Student: The target is a DUF5629 domain-containing protein from Pseudomonas saxonica, and the site is a surface formed by several strands and nearby loops.

The target sequence is: MSESNQTLRATLETSDMVVIDGLYAFDFSMDEKGLFIIAMEGRVEKRWNFTAAQIEAAVFNDQLQSWLLNGDAGEHRLVCSNAFTGNNNDEESEVADEA

The starting nanobody, numbered sequentially rather than by an antibody scheme, is: DVQLVESGGGLVQPGGSLRLSCAASGDGDLIHIYGWYRQAPGKQRELVATIKKSGSARYADSVKGRFTISRDNAKNTVYLQMNSLRPEDTAVYYCNAGWREGNRITDIYWGQGTLVTVSS

Modelled complex:
Amino acid sequence: MSESNQTLRATLETSDMVVIDGLYAFDFSMDEKGLFIIAMEGRVEKRWNFTAAQIEAAVFNDQLQSWLLNGDAGEHRLVCSNAFTGNNNDEESEVADEA
Amino acid sequence: DVQLVESGGGLVQPGGSLRLSCAASGDGDLIHIYGWYRQAPGKQRELVATIKKSGSARYADSVKGRFTISRDNAKNTVYLQMNSLRPEDTAVYYCNAGWREGNRITDIYWGQGTLVTVSS
């Protein structure tokens, strides 16, 4: 179970949101050339490109719950999540009593 | 040139709701993605939500389950429905829009912001 979920590539394929160096991505995409991320720091556009090899070399840090990814300009930290998969209007208590 | 104009901000009590709108003027046929950002006093401007032209939406964790982003492509307008508002949601809310060529966002346009105050 845990083995198949330990690569950054596999994690990105099921992620709705990426946070890079503490910045929520405006957009991200992945193709055969690699991973492209754009985020806004204030009004400043920050852009990252990672090759397939850099993606494959990423390692997960259990203490930080994030991926460490080395790019051309140094190390970056990625948090990947499914930012929204449930009901928009429901709190955490909606489940038990409805059934 | 593309201009974005936000509206719908105001003063609301905790637990209340507001709906923000952002209308884009100019050539909006190829707007790939809209976003809502917010900036509270003393904090960095942060992403709230984005929505692609397909309708696919993403949210920051802090607003998950409370805010809904939507878009009307015919009107070149993006909306943010904000429910269960909290004092920490107080901020100036900005919309932006991105145009994509291939796999890259090429241009980003920003609105001037609308103030939301959540206070009793």
């Amino acid at each position: 179970m845990s083995e198949s979920n330990q690569t950054l590539r596999a994690t990105l394929e099921t992620s709705d949101m990426v946070v890079i160096d503490g910045l929520y991505a405006f957009d991200f995409s992945m193709d055969e050339k690699g991973l492209f991320i754009i985020a806004m720091e204030g009004r400043v556009e920050k852009r990252w490109n990672f090759t397939a090899a850099q993606i494959e070399a990423a390692v997960f840090n259990d203490q930080l719950q994030s991926w460490l990814l080395n790019g051309d300009a140094g190390e970056h930290r990625l948090v990947c999540s499914n930012a929204f998969t449930g009901n928009n209007n429901d709190e955490e208590s909606e489940v038990a009593d409805e059934a | 040139d593309v201009q974005l104009v936000e509206s719908g901000g105001g003063l609301v009590q905790p637990g209340g709701s507001l709906r923000l709108s952002c209308a884009a003027s100019g050539d909006g046929d190829l707007i790939h993605i809209y976003g809502w950002y917010r900036q509270a006093p003393g904090k960095q401007r942060e992403l709230v939500a984005t929505i692609k032209k397909s309708g696919s939406a993403r949210y920051a964790d802090s607003v998950k389950g409370r805010f809904t982003i939507s878009r009307d492509n015919a009107k070149n307008t993006v909306y943010l429905q904000m429910n269960s508002l909290r004092p920490e949601d107080t901020a100036v809310y900005y919309c932006n829009a991105g145009w994509r060529e291939g796999n890259r966002i090429t241009d980003i346009y920003w609105g001037q912001g609308t103030l939301v105050t959540v206070s009793s």

How is each substitution judged?

Tutor: Structures and outcomes alike come from computer predictions, not measurements. Each trial is compared with the parent sequence, the best design so far.

Student: What do the binder substitutions p.His32Leu, p.Asn96Phe and p.Thr106Gln do?

Tutor: Together they are predicted to be strongly deleterious. In the parent sequence, Asn96 in CDR3 rests against target Phe26, while the other two only graze the target. A phenyl ring might crowd Phe26, but the variant cannot be placed reliably, so the cause is uncertain.

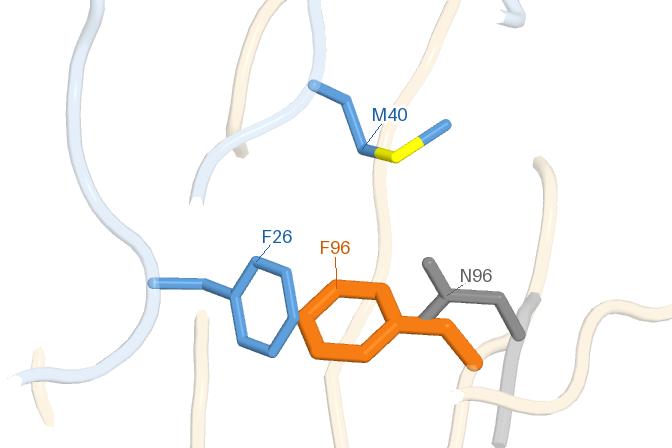
The p.Asn96Phe substitution, with the old side chain gray, the new one orange, and target Phe26 and Met40 blue. Only one of the repeated predictions is pictured each time, with dashes for its possible hydrogen bonds; the text counts only contacts that most of the models share.

Student: What about p.Arg100Lys, p.Asn103Gly and p.Ile108Val, all in CDR3?

Tutor: This trial is predicted to be neutral. Lysine keeps the salt bridge to target Asp27, and valine still meets target Phe26, Met40 and Glu45. Glycine retains the backbone hydrogen bond to target Ser29 but loses the bond to Asp31. The binder shifts and sheds some packing elsewhere, apparently at little cost.

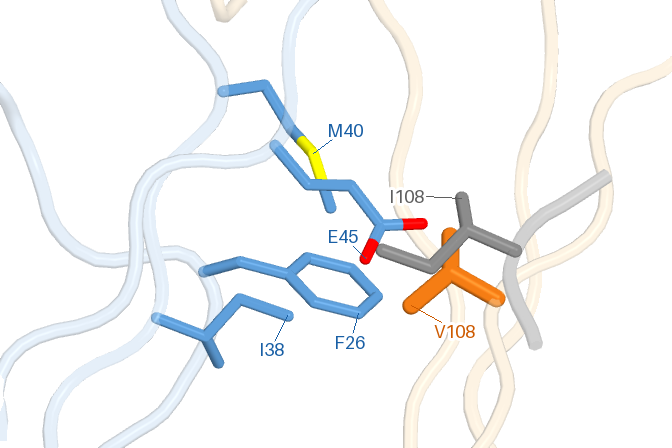
Binder p.Ile108Val beside target Phe26, Ile38, Met40 and Glu45.

Student: And p.Glu101Ala alone?

Tutor: It is also predicted to be neutral. Neither side chain at this CDR3 position makes lasting contact with the target, which probably explains the tolerance, although binder Ile108 loses touch with target Met40.

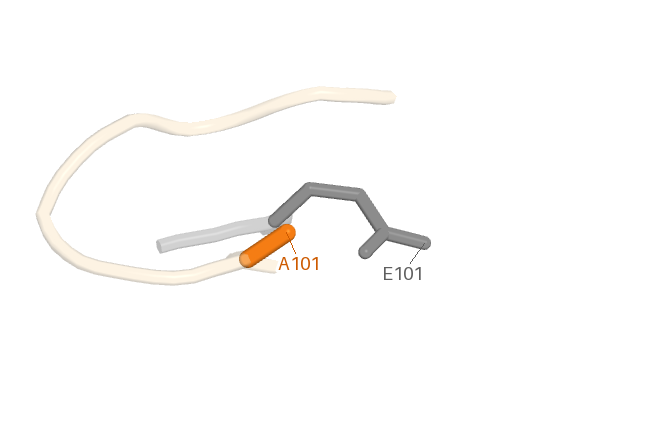
Binder p.Glu101Ala, with no target residue near enough to draw.

Student: How do p.Ile31Val, p.Ile105Val and p.Ile108Val fare?

Tutor: They are predicted to be beneficial, and all three enter the parent sequence. Position 31 in CDR1 stays off the interface. In CDR3, Val105 keeps the contacts with target Asp27 and Ile38 and the backbone hydrogen bond to Arg47, and now reaches Phe26. Val108 gives up Phe26 but stays against target Met40 and Glu45, while binder Arg58 leaves target Phe28. Smaller branched side chains may let the loop settle better, though no single substitution can take the credit.

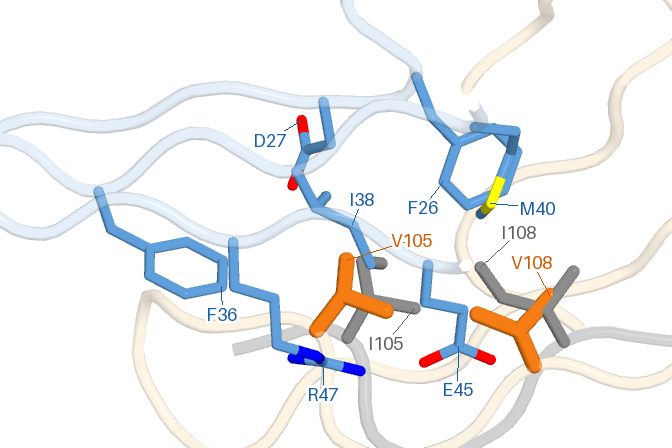
Binder p.Ile105Val and p.Ile108Val among target residues including Phe26, Ile38 and Met40.

Student: What happens with p.Tyr34Trp, p.Asn96Val and p.Arg100Glu?

Tutor: The combination is predicted to be deleterious. Position 34 in CDR1 still skims target Phe26, and position 96 still lies against it. Glu100, however, replaces the salt bridge to target Asp27 with a pair of neighbouring negative charges, so repulsion is a plausible contributor. The binder also moves, and its Asn103 loses the hydrogen bond to target Asp31.

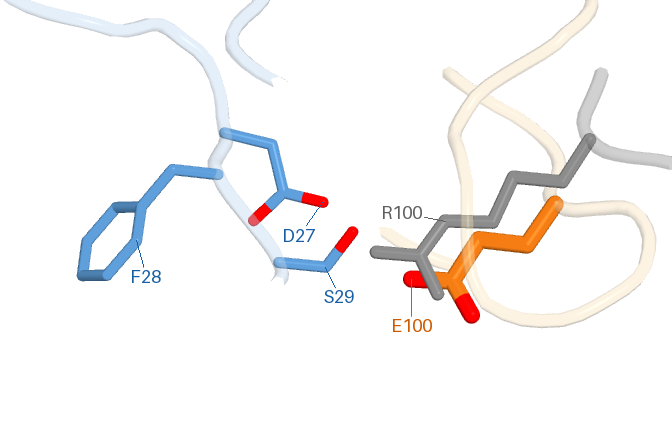
Binder p.Arg100Glu near target Asp27, Phe28 and Ser29.

Student: And p.Arg100Lys, p.Asp107Lys and p.Val108Ile?

Tutor: Their effect is predicted to be neutral, so the parent sequence stands. The binder shifts, with Lys100 preserving the salt bridge to target Asp27. Position 107 has no stable partner with either charge. Ile108 regains target Phe26, without a net gain for the set.

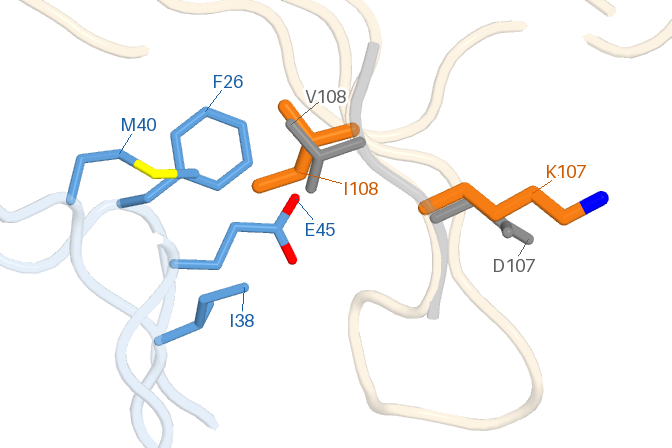
Binder p.Val108Ile and p.Asp107Lys with target Phe26, Ile38, Met40 and Glu45.

Student: What about p.Thr50Phe, p.Asn96Gly and p.Arg100Tyr?

Tutor: These are predicted to be strongly deleterious, and no trustworthy complex emerges. In the parent sequence, Thr50 in CDR2 and Asn96 both touch target Phe26, while Arg100 pairs with Asp27. Adding bulk at one Phe26 contact and removing a side chain at another could spoil the fit, but the three effects cannot be separated.

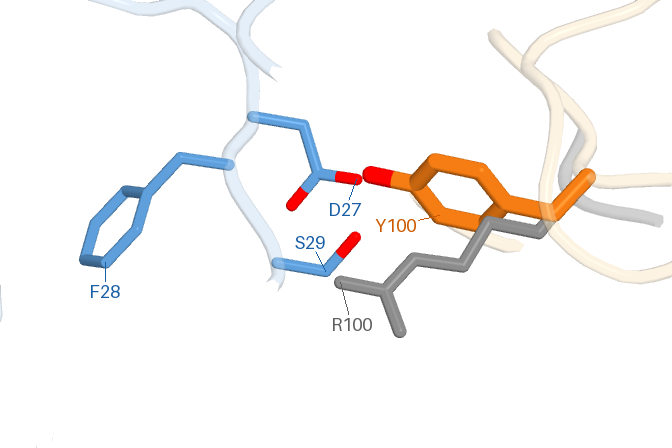
Binder p.Arg100Tyr overlaid on the parent pose, with target Asp27, Phe28 and Ser29.

Student: How about p.Ile33Leu, p.Ser54Asp and p.Gly98Glu?

Tutor: This set, too, is predicted to be strongly deleterious. Ile33 in CDR1 lies against target Phe26 and Asp27, Gly98 in CDR3 brushes Phe26, and Ser54 in CDR2 has no regular partner. The new contacts are too uncertain to read. Glutamate may lack room beside the aromatic ring, or leucine's different branching may fit poorly.

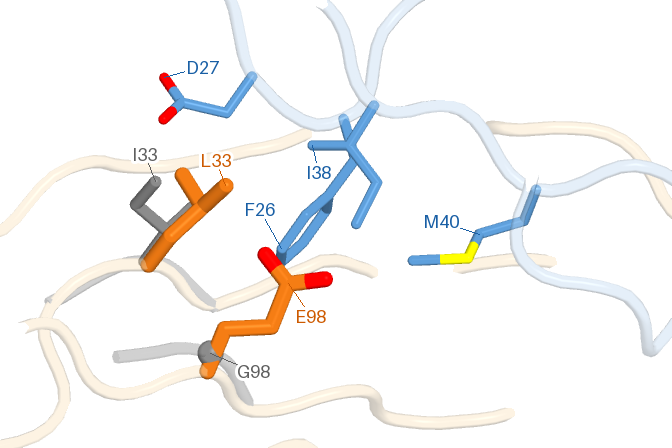
Binder p.Ile33Leu and p.Gly98Glu overlaid on the parent pose, with target Phe26, Asp27, Ile38 and Met40.

Student: What do p.Ile33Trp, p.Arg104Glu and p.Val105Glu do?

Tutor: They are predicted to be strongly deleterious, leaving no dependable binding arrangement. In the parent sequence, Arg104 lies against target Phe36 and hydrogen-bonds to Asn49, while Val105 covers Phe26 and Ile38. Carboxylates probably suit this hydrophobic patch beside Asp27 poorly, and tryptophan may be too large for the place Ile33 fills.

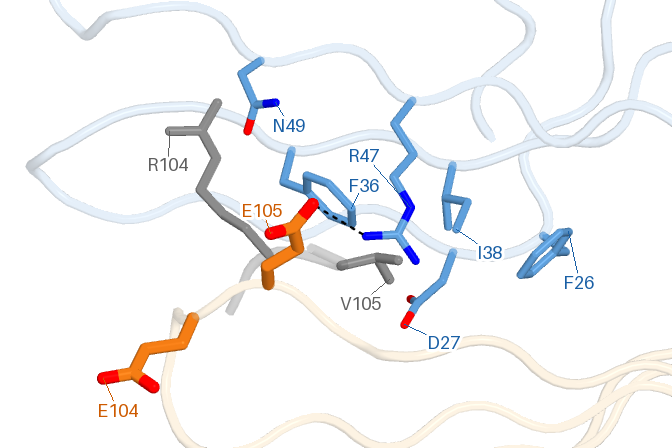
Binder p.Val105Glu and p.Arg104Glu among target residues including Phe26, Phe36, Ile38 and Asn49.

Student: And p.Gly35Tyr, p.Thr50Phe and p.Arg100His?

Tutor: Again the trial is predicted to be strongly deleterious, with the binder's placement unresolved. Gly35 in CDR1 and Thr50 both border target Phe26, so two new rings might compete for its space. Histidine, usually uncharged, is also unlikely to reproduce arginine's salt bridge to target Asp27.

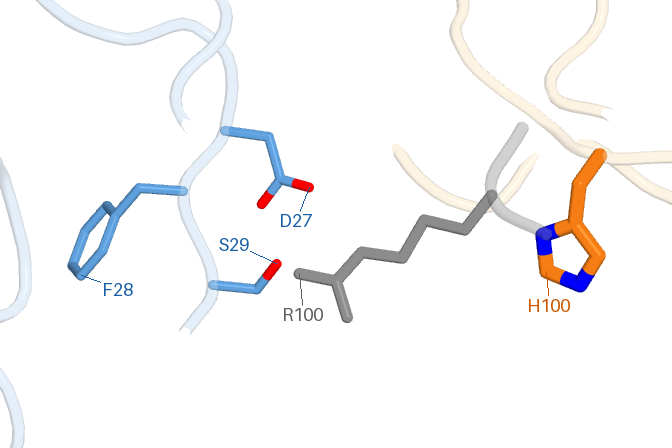
Binder p.Arg100His overlaid on the parent pose, with target Asp27, Phe28 and Ser29.

Student: What about p.Gly35Arg, p.Ser56Thr and p.Val108Thr?

Tutor: The result is predicted to be strongly deleterious, with no reliable structure to explain it. Arginine adds bulk and charge where glycine just reaches target Phe26, and Thr108 brings a hydroxyl to where valine meets target Met40 and Glu45. Either could matter. Ser56 in CDR2, lacking a steady contact, seems a less likely cause.

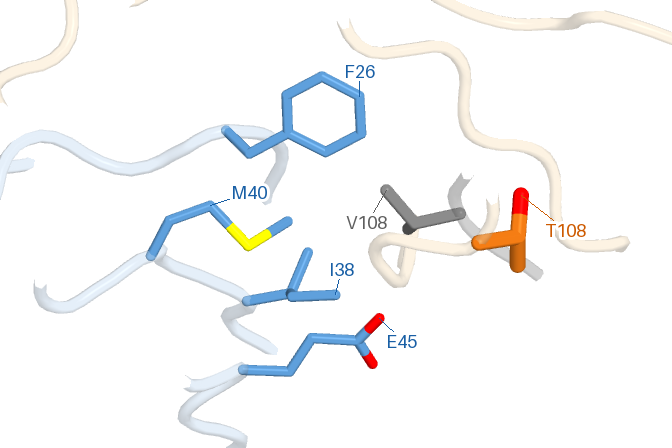
Binder p.Val108Thr overlaid on the parent pose, with target Phe26, Ile38, Met40 and Glu45.

Student: What does p.Arg104Leu do by itself?

Tutor: It is predicted to be deleterious. Leucine keeps the contact with target Phe36, but the hydrogen bond to Asn49 disappears and the binder shifts. This suggests that both arginine's long hydrocarbon stem and its polar tip are useful here.

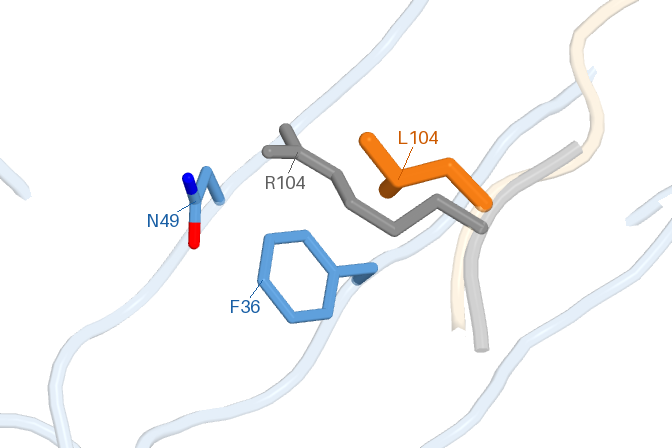
Binder p.Arg104Leu beside target Phe36 and Asn49.

Student: And p.Arg58Ala?

Tutor: This substitution is predicted to be beneficial and joins the parent sequence. Arg58 in CDR2 lies against target Asp16, forming a salt bridge with it and a hydrogen bond to its backbone. Alanine simply rests on Asp16 and Met17, and binder Val105 loses contact with target Phe26. The contacts do not readily explain the gain, though a short side chain may be easier to accommodate.

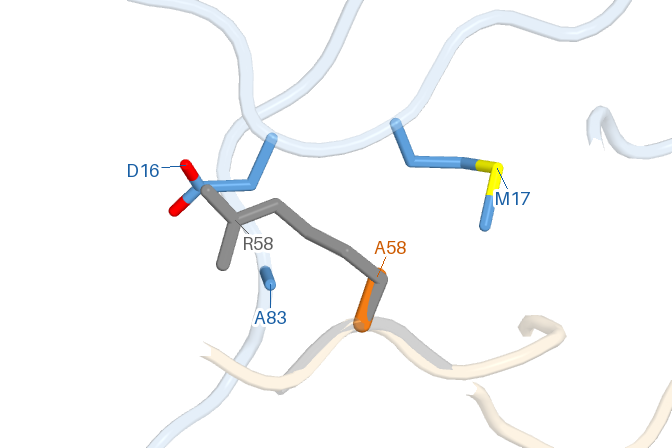
Binder p.Arg58Ala, with the old binder overlaid on the new pose, near target Asp16, Met17 and Ala83.

Student: How does p.Thr106Asp fare?

Tutor: It is predicted to be neutral and is not kept. Threonine only grazes target Arg47, whereas aspartate gains a backbone hydrogen bond to it. An added bond does not necessarily improve a design.

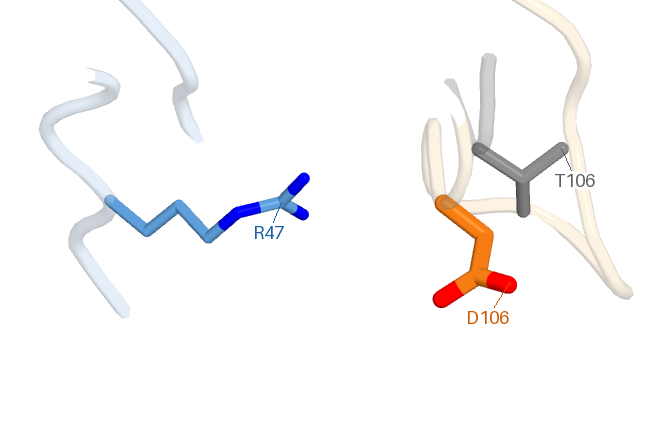
Binder p.Thr106Asp beside target Arg47.

Student: What about p.His32Asp, p.Arg100Tyr and p.Thr106Asp together?

Tutor: They are predicted to be beneficial, and all are carried forward. Position 32 in CDR1 loses its faint contact with target Asp27. Tyr100 hydrogen-bonds to Asp27 in place of arginine's salt bridge, and binder Lys52 in CDR2 now supplies a salt bridge to that residue. Asp106 makes its backbone bond to target Arg47, and Val105 regains target Phe26. Since p.Thr106Asp alone is neutral, the gain probably needs at least one of the other two. Tyr100 also appears in a strongly deleterious set above, so a group's outcome is no verdict on each member.

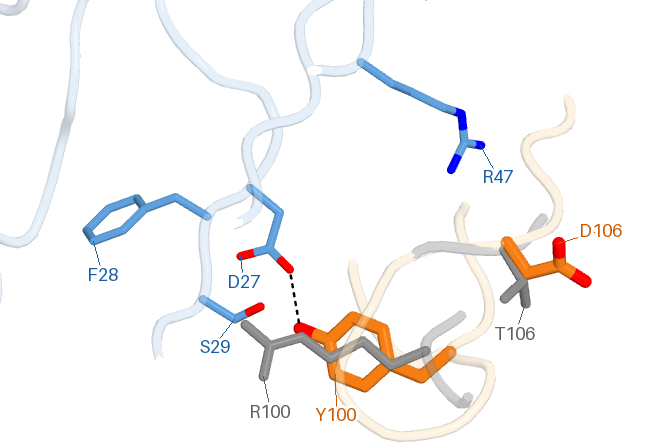
Binder p.Arg100Tyr and p.Thr106Asp with target Asp27, Phe28, Ser29 and Arg47.

Student: And p.Gly35Ser, p.Asn96Gly and p.Tyr100Leu?

Tutor: That combination is predicted to be strongly deleterious, and its contacts cannot be assigned with confidence. Leucine's side chain cannot replace tyrosine's hydrogen bond to target Asp27, and the other substitutions alter two neighbours of target Phe26. Any of these may contribute.

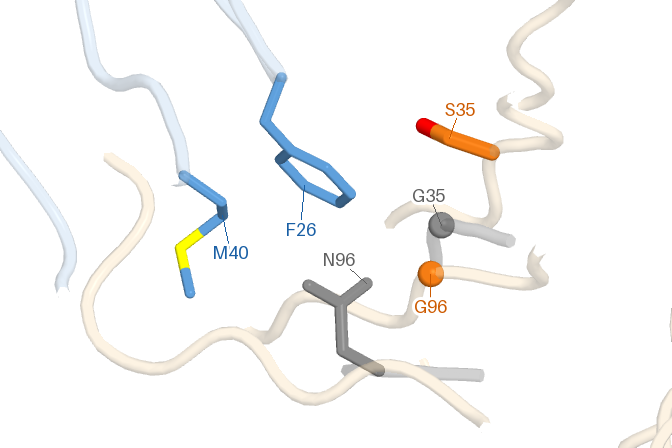
Binder p.Asn96Gly and p.Gly35Ser near target Phe26 and Met40.

Student: Which design is best overall?

Tutor: It carries p.Ile31Val, p.His32Asp, p.Arg58Ala, p.Arg100Tyr, p.Ile105Val, p.Thr106Asp and p.Ile108Val. Relative to the start, these are together predicted to be strongly beneficial, and the interface is modelled with confidence.

Its sequence is: DVQLVESGGGLVQPGGSLRLSCAASGDGDLVDIYGWYRQAPGKQRELVATIKKSGSAAYADSVKGRFTISRDNAKNTVYLQMNSLRPEDTAVYYCNAGWYEGNRVDDVYWGQGTLVTVSS

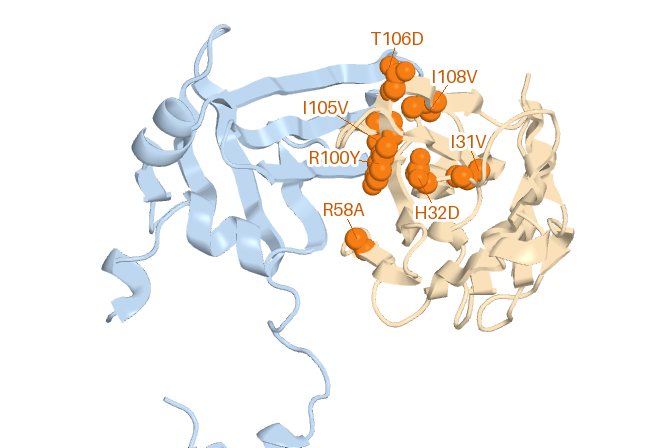
The final complex, with the target pale blue, the binder pale orange and side chains that differ from the start as orange spheres.

Student: What does this target want from a binder?

Tutor: The predictions favor a close fit around target Phe26, supplied by binder Ile33, Thr50, Asn96 and Val105. Compact hydrophobic side chains at 105 and 108 cover target Ile38 and Met40. The framework contributes too, with Tyr37 and Trp110 on target Met40 and Leu47, Ala60 and Asp61 at target Tyr24, though these positions are untested.

Around that core, the predictions favor positive or hydrogen-bonding partners for target Asp27, here Lys52 and Tyr100. They also favor arginine over leucine at binder position 104, spanning target Phe36 and Asn49, and alanine over arginine at 58.

They disfavor sets that put glutamate at binder positions 100, 104 or 105, enlarge Gly35, Gly98 or Thr50, or replace Ile33 or Asn96. Those warnings come from combined substitutions, so they point most clearly to a region: the space around target Phe26 is best left uncrowded, and the residues facing Asp27 free of added negative charge.